# Mutating a minibinder against a bacterial DNA repair methyltransferase

The target is a bacterial methylated-DNA--protein-cysteine methyltransferase, and the binder is a helical miniprotein of 93 residues.

Target sequence: MRWTVIDSPIDRLSVAVDESGVCGVHFGAVDGAGEVAEPEPMLAAAVEEVRAYFAGELTDFTVPLSVRRGSDFERAVWQQMSLIPYGEMRTYGEIAAAVGDPGAARAVGVACNRNPIPVIVPCHRIVGAGGKLVGFGGGLPRKRFLLELEARVALQRAWQ

Starting design: RELSEETRENLKKSLDALIAVALNSVGEEEEDEEGEEEEEELLEEHKERVKATAQEDIDFLEDKIEEFRERGRIRYAEALEEVLEEFKEIVEQ

Here is the predicted structure of the unmutated complex.
């Protein structure tokens, strides 16, 4: 597992890859890690896509993912998150229904906070009833930023 | 400018998302249950309107901004003004 740290509009981000793909994103710099000057191809591709995402130039990540942990329920939630289109939102209840457990909205929220690859696996696109921003592992200001970015870019693209 | 049905639907979804995020941020900061009800009502009213042009969305937002200001809900009005300015920059190019 190899980490790099990059700047972003939501402060420093740490991105990790293993032999199979992106296995982690962390809000902040991990363990005094810095920007890797010459990242290997998989890490370089991941960083390029994250930077393009924040520039509003990428709406769909293509880098392979390596999900190394999580219960069957958590993995199912993270898979359903990845199906939410860029610029759209779903409620915790809608995701609970999609994974086959319609009464599990609170458990979906717990799974969201345990997402190992935020931003790329879009837990920020899950919101409360009426669009309320009820929680986020990176804090609500970051969640707001991600949602506003996606809504603005989606609006621009819909108009074009 | 006339919009295709697909473009209208995508534009509506995207604008609804932007409005929701802006207004929910104000409600969270103020811990204002009455304000949260007001944003829910605005979102539902916007969703139910039939819109043929982007100008109709602009007119709707301008009316709601004025309504919020008349009711003393200045931070909600300011949040919608930011949304309106961004929407105008997109559609008036």
């Amino acid at each position: 597992m190899r980490w790099t740290v990059i700047d972003s509009p939501i402060d420093r981000l740490s991105v990790a890859v293993d032999e199979s793909g992106v296995c982690g994103v962390h809000f902040g710099a991990v363990d005094g890690a810095g920007e890797v000057a010459e990242p290997e191809p998989m890490l370089a591709a991941a960083v390029e896509e994250v930077r393009a995402y924040f520039a509003g130039e990428l709406t769909d990540f293509t880098v392979p993912l390596s999900v190394r942990r999580g219960s069957d329920f958590e993995r199912a939630v993270w898979q359903q998150m990845s199906l939410i289109p860029y610029g759209e939102m779903r409620t915790y209840g809608e995701i609970a229904a999609a994974v086959g457990d319609p009464g599990a909205a609170r458990a979906v929220g717990v799974a969201c906070n345990r997402n190992p690859i935020p931003v790329i696996v879009p837990c920020h696109r899950i919101v409360g009833a009426g669009g309320k921003l009820v929680g986020f592992g990176g804090g609500l200001p970051r969640k707001r930023f991600l949602l506003e970015l996606e809504a603005r870019v989606a609006l621009q693209r819909a108009w074009q | 400018r006339e919009l295709s049905e697909e473009t209208r639907e995508n534009l509506k979804k995207s604008l609804d998302a932007l409005i929701a995020v802006a207004l929910n941020s104000v409600g969270e900061e103020e811990e204002d249950e009455e304000g949260e009800e007001e944003e829910e009502e605005l979102l539902e009213e916007h969703k139910e309107r039939v819109k043929a042009t982007a100008q109709e969305d602009i007119d709707f937002l301008e009316d709601k901004i004025e309504e919020f200001r008349e009711r003393g809900r200045i931070r909600y009005a300011e949040a919608l003004e930011e949304v309106l300015e961004e929407f105008k920059e997109i559609v008036e190019q």

The structures and effects on binding described here are a prediction model's presumably sensible guesses, and none is measured.

Binder helix 1 lies along the target helix bearing Arg144 through Trp159, with Leu11, Ser14, Leu18 and Val21 of the binder packing against it. The binder's N-terminal loop and helices 3 and 4 gather around target Trp159. Binder Lys13, Glu36 and Glu86 form salt bridges with target Glu88, Lys132 and Arg152, respectively. Each trial mutates the best design so far, called the baseline.

## Trial 1

Leucine in place of binder Phe87, in helix 4, is predicted to weaken binding. Phenylalanine rests against target Leu155, whereas the variant cannot be placed reliably. The smaller side chain may leave this hydrophobic junction underfilled.

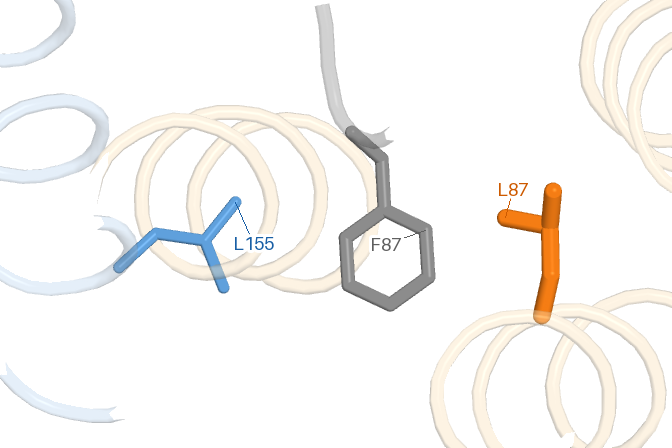
Leucine (new, orange) in place of binder Phe87 (old, gray), overlaid on the baseline pose beside Leu155 of the target (blue). Only one of the repeated predictions is pictured each time, with dashes for its possible hydrogen bonds; the description keeps to bonds found in a majority of the models.

## Trial 2

The binder takes phenylalanine in place of Lys13, leucine in place of Glu28 and tryptophan in place of Phe87, and is far inferior by the score. Lys13 pairs with target Glu88, Glu28 grazes target Leu133 and Leu140, and Phe87 meets target Leu155. The variant has no dependable pose, and the three effects cannot be separated.

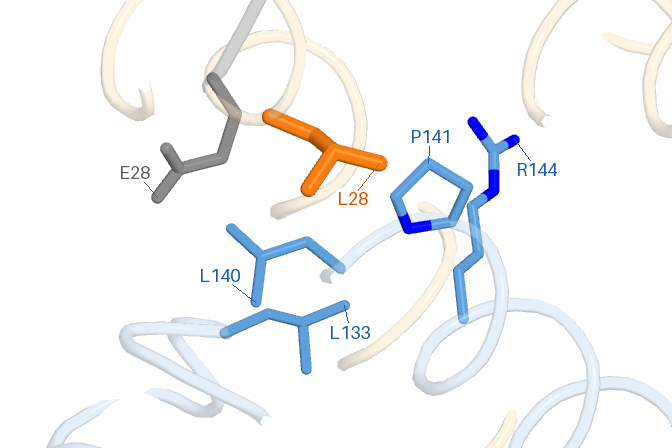
Leucine in place of binder Glu28, with target Leu133, Leu140 and Arg144.

## Trial 3

Aspartate in place of binder Asn10, with arginine in place of Ile90, is computed to be unfavorable. Asn10 only brushes target Ala158, but Ile90 in helix 4 sits against target Leu155, Gln156 and Trp159. A charge may suit that largely nonpolar patch poorly, though the variant's placement is too uncertain to tell.

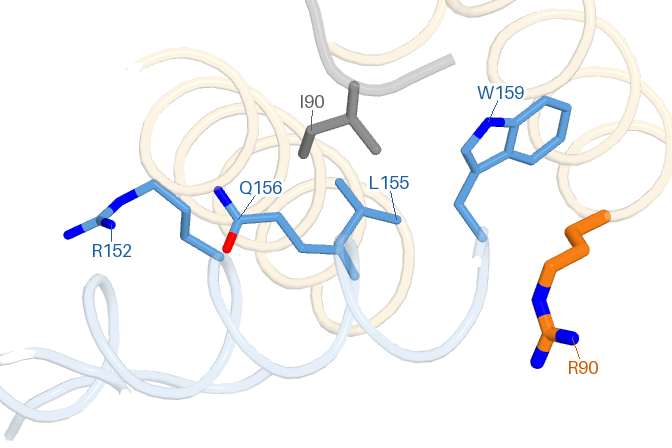
Arginine in place of binder Ile90, overlaid on the baseline pose with target Arg152, Leu155, Gln156 and Trp159.

## Trial 4

Isoleucine in place of binder Ala17, with tryptophan in place of Glu86, is predicted to strengthen binding greatly. In helix 1, alanine hardly reaches the target, while isoleucine contacts its Glu88, Met89, Leu147 and Ala151. In helix 4, tryptophan trades a salt bridge with target Arg152 for packing against that arginine and neighboring Leu155 and Gln156. Both plausibly bury more nonpolar surface, and they enter the baseline together.

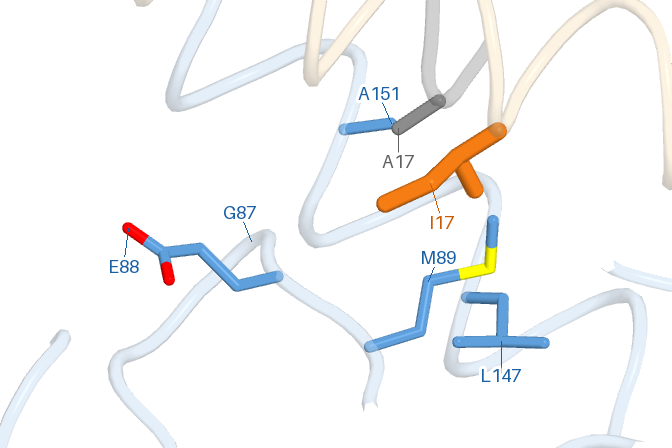
Isoleucine in place of binder Ala17, with target Glu88, Met89, Leu147 and Ala151.

## Trial 5

Phenylalanine in place of Ser14 and tyrosine in place of Leu18, both in binder helix 1, give a much poorer predicted binder. Ser14 contacts target Ala151 and Leu155, and Leu18 lies against target Glu148, Ala151 and Arg152. No reliable pose emerges, perhaps because two aromatic rings crowd the closely paired helices.

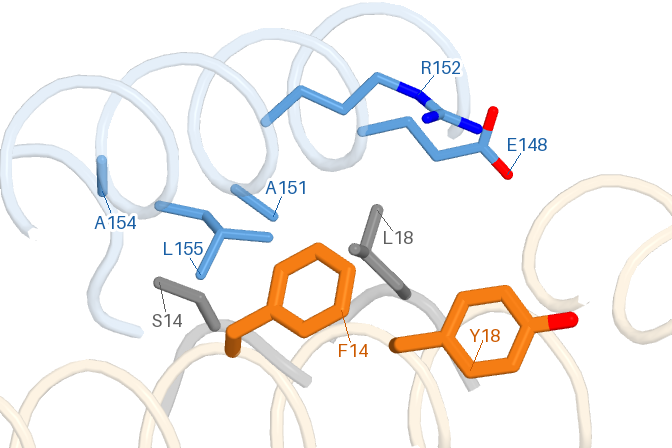
Phenylalanine and tyrosine in place of binder Ser14 and Leu18, with target Glu148, Ala151, Arg152 and Leu155.

## Trial 6

Phenylalanine in place of binder Ser14, now alone, is predicted to destabilize the complex. The ring reaches target Gly87, Ala154 and Leu155 but gives up serine's hydrogen bond to the Leu155 backbone. Binder Ile17 and Asn24 also lose contacts, suggesting that the added bulk displaces helix 1.

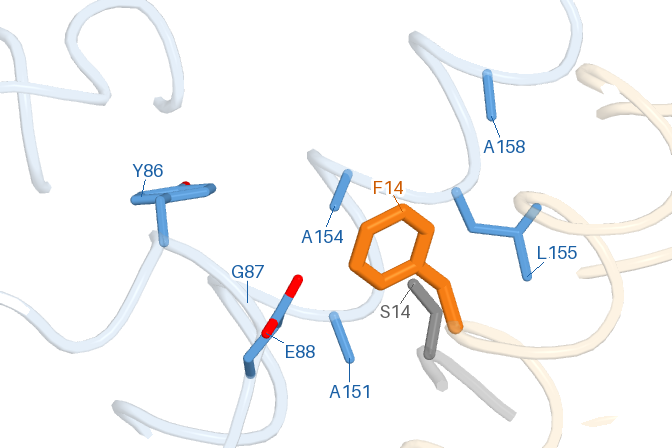
Phenylalanine in place of binder Ser14, with target Gly87, Ala151, Ala154 and Leu155.

## Trial 7

Alanine in place of binder Glu28, with glutamate in place of Ala54, is inferior by the score. In the current baseline, Glu28 rests on target Leu140 and forms a salt bridge with target Arg144, and alanine does neither. Glu54 in helix 3 still touches target Trp159 but brings a charge beside its ring. Either change could be responsible.

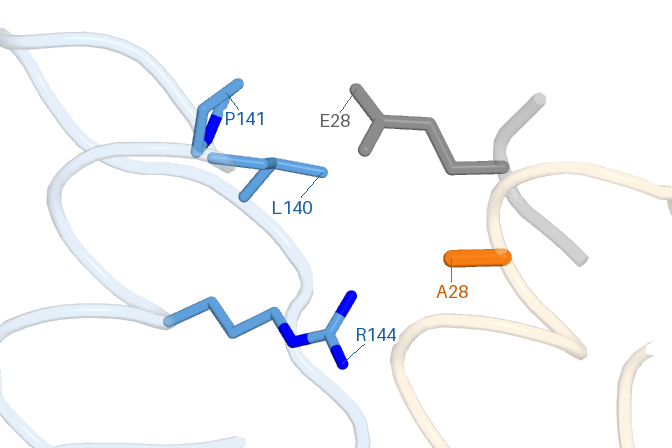
Alanine in place of binder Glu28, with target Leu140, Pro141 and Arg144.

## Trial 8

The binder takes threonine in place of Ile17, alanine in place of Glu39 and tyrosine in place of Val91, a set computed to be strongly unfavorable. The smaller, more polar threonine keeps target Met89 and Ala151 but loses Glu88 and Leu147, which may explain part of the drop. Ala39 gives up a marginal contact with target Lys132, and Tyr91 stays on target Trp159.

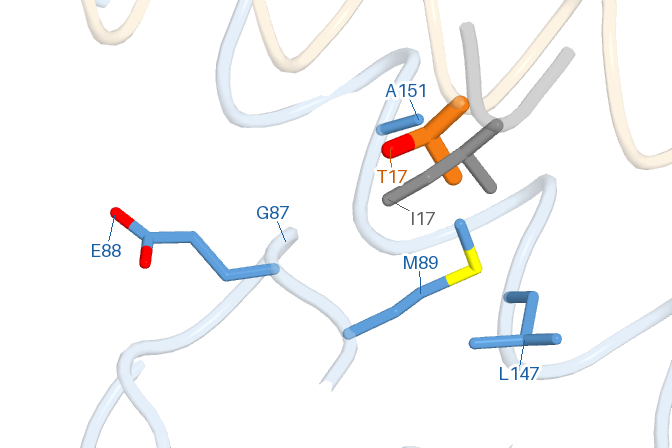
Threonine in place of binder Ile17, with target Glu88, Met89, Leu147 and Ala151.

## Trial 9

Glycine in place of Leu3, in the binder's N-terminal loop, is predicted to weaken binding. Leucine leans on target Trp159, and glycine has no side chain to replace it, presumably leaving the ring less covered.

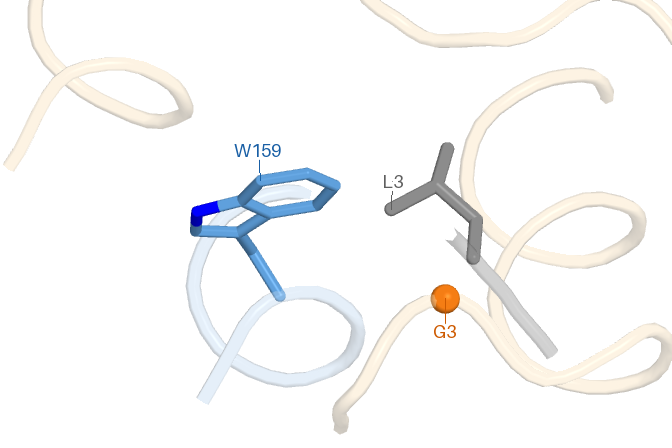
Glycine in place of binder Leu3, with target Trp159.

## Trial 10

Lysine in place of binder Leu3 yields a poorer predicted binder. Lysine still lies against target Trp159 and adds a hydrogen bond to its backbone, but binder Arg1 loses both of those interactions. Together with the glycine result, this suggests that leucine's branched, nonpolar shape helps seat the loop.

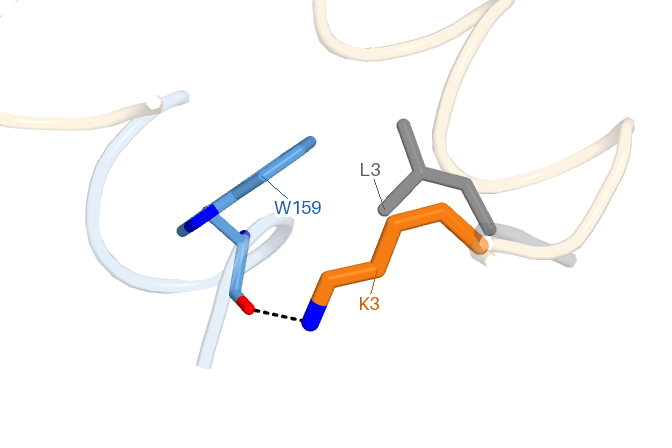
Lysine in place of binder Leu3, with target Trp159.

## Trial 11

Binder helix 1 takes isoleucine in place of Leu11, threonine in place of Ser14 and histidine in place of Asn24, and the variant is inferior by the score. Ile11 keeps leucine's partners, while Thr14 lacks serine's hydrogen bond to target Leu155. His24 still bonds to the backbone of target Leu133 and touches target Lys132, but loses target Arg144. The missing polar contacts may contribute.

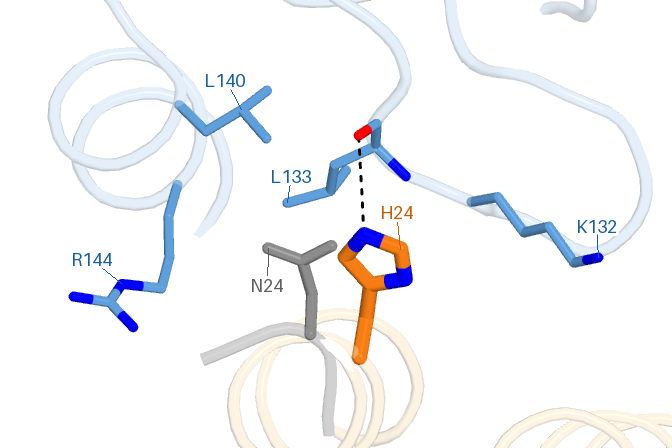
Histidine in place of binder Asn24, with target Lys132, Leu133 and Arg144.

## Trial 12

Isoleucine in place of binder Leu11, now alone, is predicted to stabilize the complex and joins the baseline. Both isomers meet target Leu155 and Trp159, and binder Ser14 loses its hydrogen bond to target Leu155, so the contacts do not explain the gain. The previous setback probably involves Thr14, His24 or both.

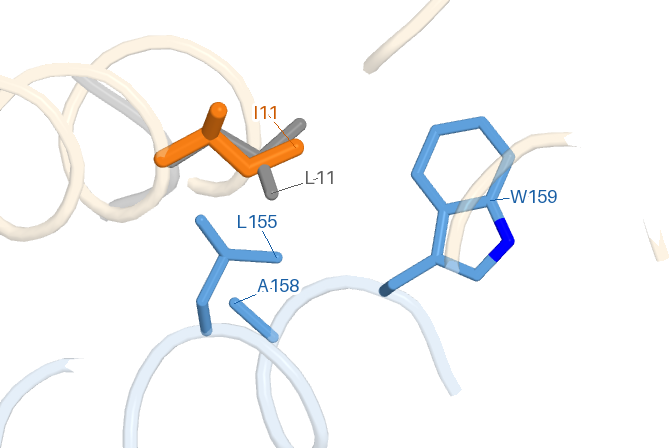
Isoleucine in place of binder Leu11, with target Leu155, Ala158 and Trp159.

## Trial 13

The binder takes serine in place of Arg1, methionine in place of Leu18 and phenylalanine in place of Tyr76, which together are computed to be unfavorable. Serine drops arginine's packing and hydrogen bond with target Trp159. Met18 keeps leucine's partners, and position 76 stays off the interface. Binder Leu15, Val21 and Trp86 also shed contacts, so the cost may extend beyond the loop.

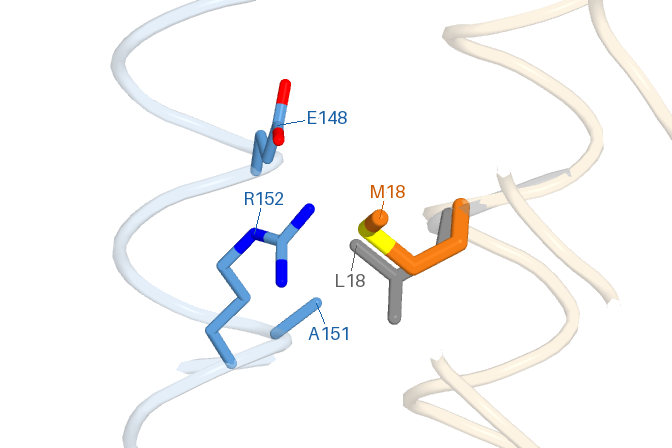
Methionine in place of binder Leu18, with target Glu148, Ala151 and Arg152.

## Trial 14

Phenylalanine in place of binder Arg1, histidine in place of Lys13 and tyrosine in place of Ala20 are predicted to weaken binding sharply. Tyr20 reaches target Met89, Val127, Gly131 and Leu133, where alanine only skims the surface. However, Phe1 leaves target Trp159, and His13 lacks the salt bridge to target Glu88. These losses may outweigh the new packing, or the tyrosine may itself fit poorly.

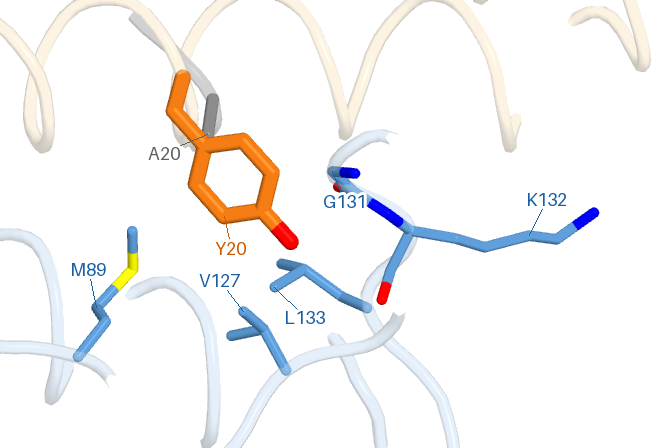
Tyrosine in place of binder Ala20, with target Met89, Val127, Gly131 and Leu133.

## Trial 15

Methionine in place of binder Leu18, with leucine in place of Ala20, is inferior by the score. Met18 retains the same neighbors, and Leu20 adds packing against target Met89, Gly131 and Leu133. Meanwhile, binder Asn24 loses its hydrogen bond to target Leu133, and binder Leu15 and Trp86 lose contacts, hinting that a local gain costs fit elsewhere.

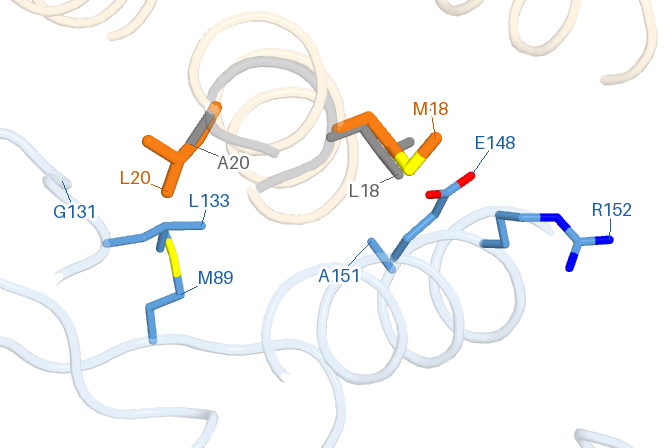
Methionine and leucine in place of binder Leu18 and Ala20, with target Met89, Leu133, Glu148 and Arg152.

## Trial 16

Serine in place of binder Arg1, with leucine in place of Ala20, is predicted to destabilize the complex. Ser1 releases target Trp159, while Leu20 meets target Met89 and Gly131. Binder Asn24 again loses its bond to target Leu133, so leucine at position 20 may disturb the next helical turn.

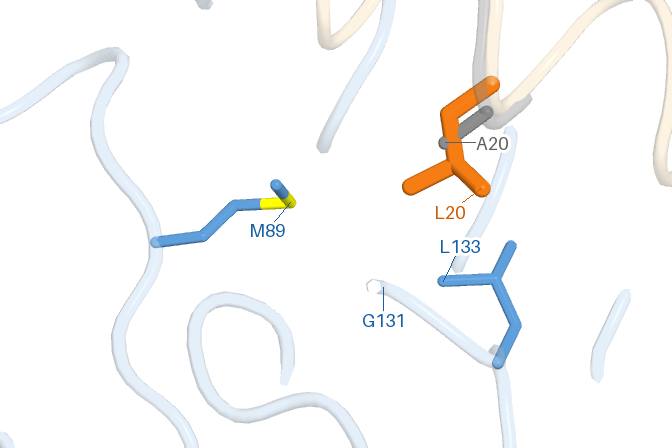
Leucine in place of binder Ala20, with target Met89, Gly131 and Leu133.

## Trial 17

The binder takes arginine in place of Lys12, arginine in place of Lys13 and alanine in place of Glu92, and is superior by the score. Arg13 preserves lysine's packing and salt bridge with target Glu88, while positions 12 and 92 have no lasting target contact before or after. The contacts offer no clear reason for the gain, and all three mutations enter the baseline.

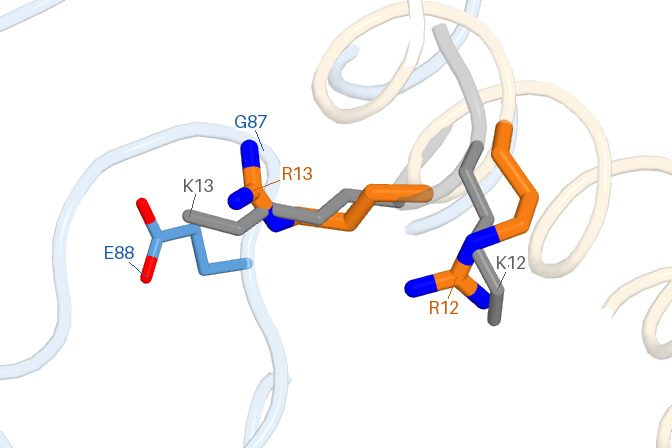
Arginines in place of binder Lys12 and Lys13, with target Gly87 and Glu88.

## Trial 18

Serine in place of binder Arg1, valine in place of Thr7 and methionine in place of Leu18 give a far poorer predicted binder. Val7 reaches target Trp159, where threonine only grazes target Ala158, but Ser1 loses hold of that tryptophan. Met18 keeps leucine's partners, yet binder Leu15 and Trp86 lose target Leu155 and Gln156, respectively, as in every Met18 variant. The contacts leave the size of the drop unexplained.

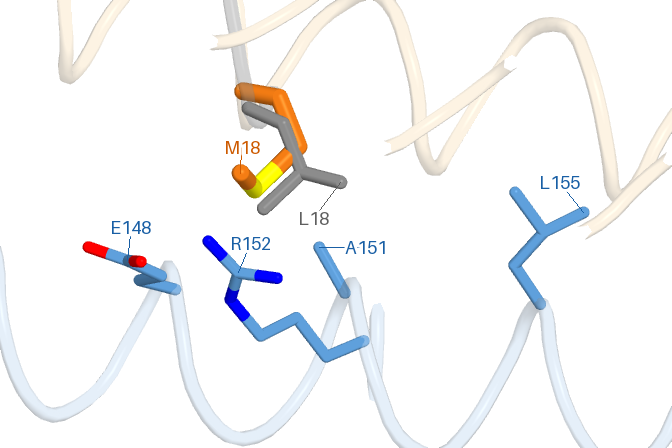
Methionine in place of binder Leu18, with target Glu148, Ala151, Arg152 and Leu155.

## The final design

The best design is the baseline from trial 17, a far better predicted binder than the start. It carries Ile17 and Trp86 from trial 4, Ile11 from trial 12, and Arg12, Arg13 and Ala92 from trial 17.

Final sequence: RELSEETRENIRRSLDILIAVALNSVGEEEEDEEGEEEEEELLEEHKERVKATAQEDIDFLEDKIEEFRERGRIRYAEALEEVLEWFKEIVAQ

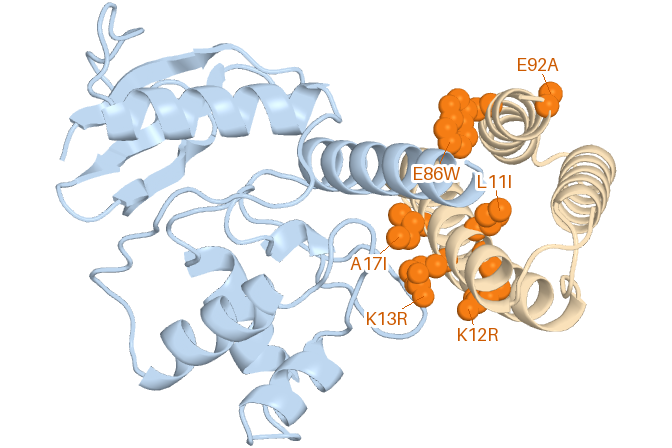
The final complex, with the target pale blue, the binder pale orange and side chains that differ from the start as orange spheres.

## What this target wants from a binder

The predictions favor close nonpolar packing along target Leu147, Ala151, Leu155 and Trp159. Binder Ile11, Leu15, Ile17, Leu18 and Val21 supply it from helix 1, and Trp86, Phe87, Ile90 and Val91 from helix 4. The largest computed gain comes from Ile17 and Trp86 together. Single mutations support leucine at binder position 3, isoleucine at 11, a small serine at 14 and phenylalanine at 87. Binder Arg1, Leu3 and Ala54 help enclose target Trp159.

Around this core, the favored binder has a positive side chain at 13 for target Glu88, asparagine at 24 for target Leu133 and Arg144, and glutamates at 28 and 40 for target Arg144 and Lys132, respectively.

The predictions argue against aromatic bulk at binder position 14, glycine or lysine at 3, and leucine at 87. With less certainty, because these mutations come only in combinations, they also disfavor replacing Arg1 or Leu18, enlarging Ala20, shrinking Ile17, or placing a charge at 54 or 90. Added contacts alone do not ensure a better predicted binder, particularly when existing packing and polar anchors are lost along the way.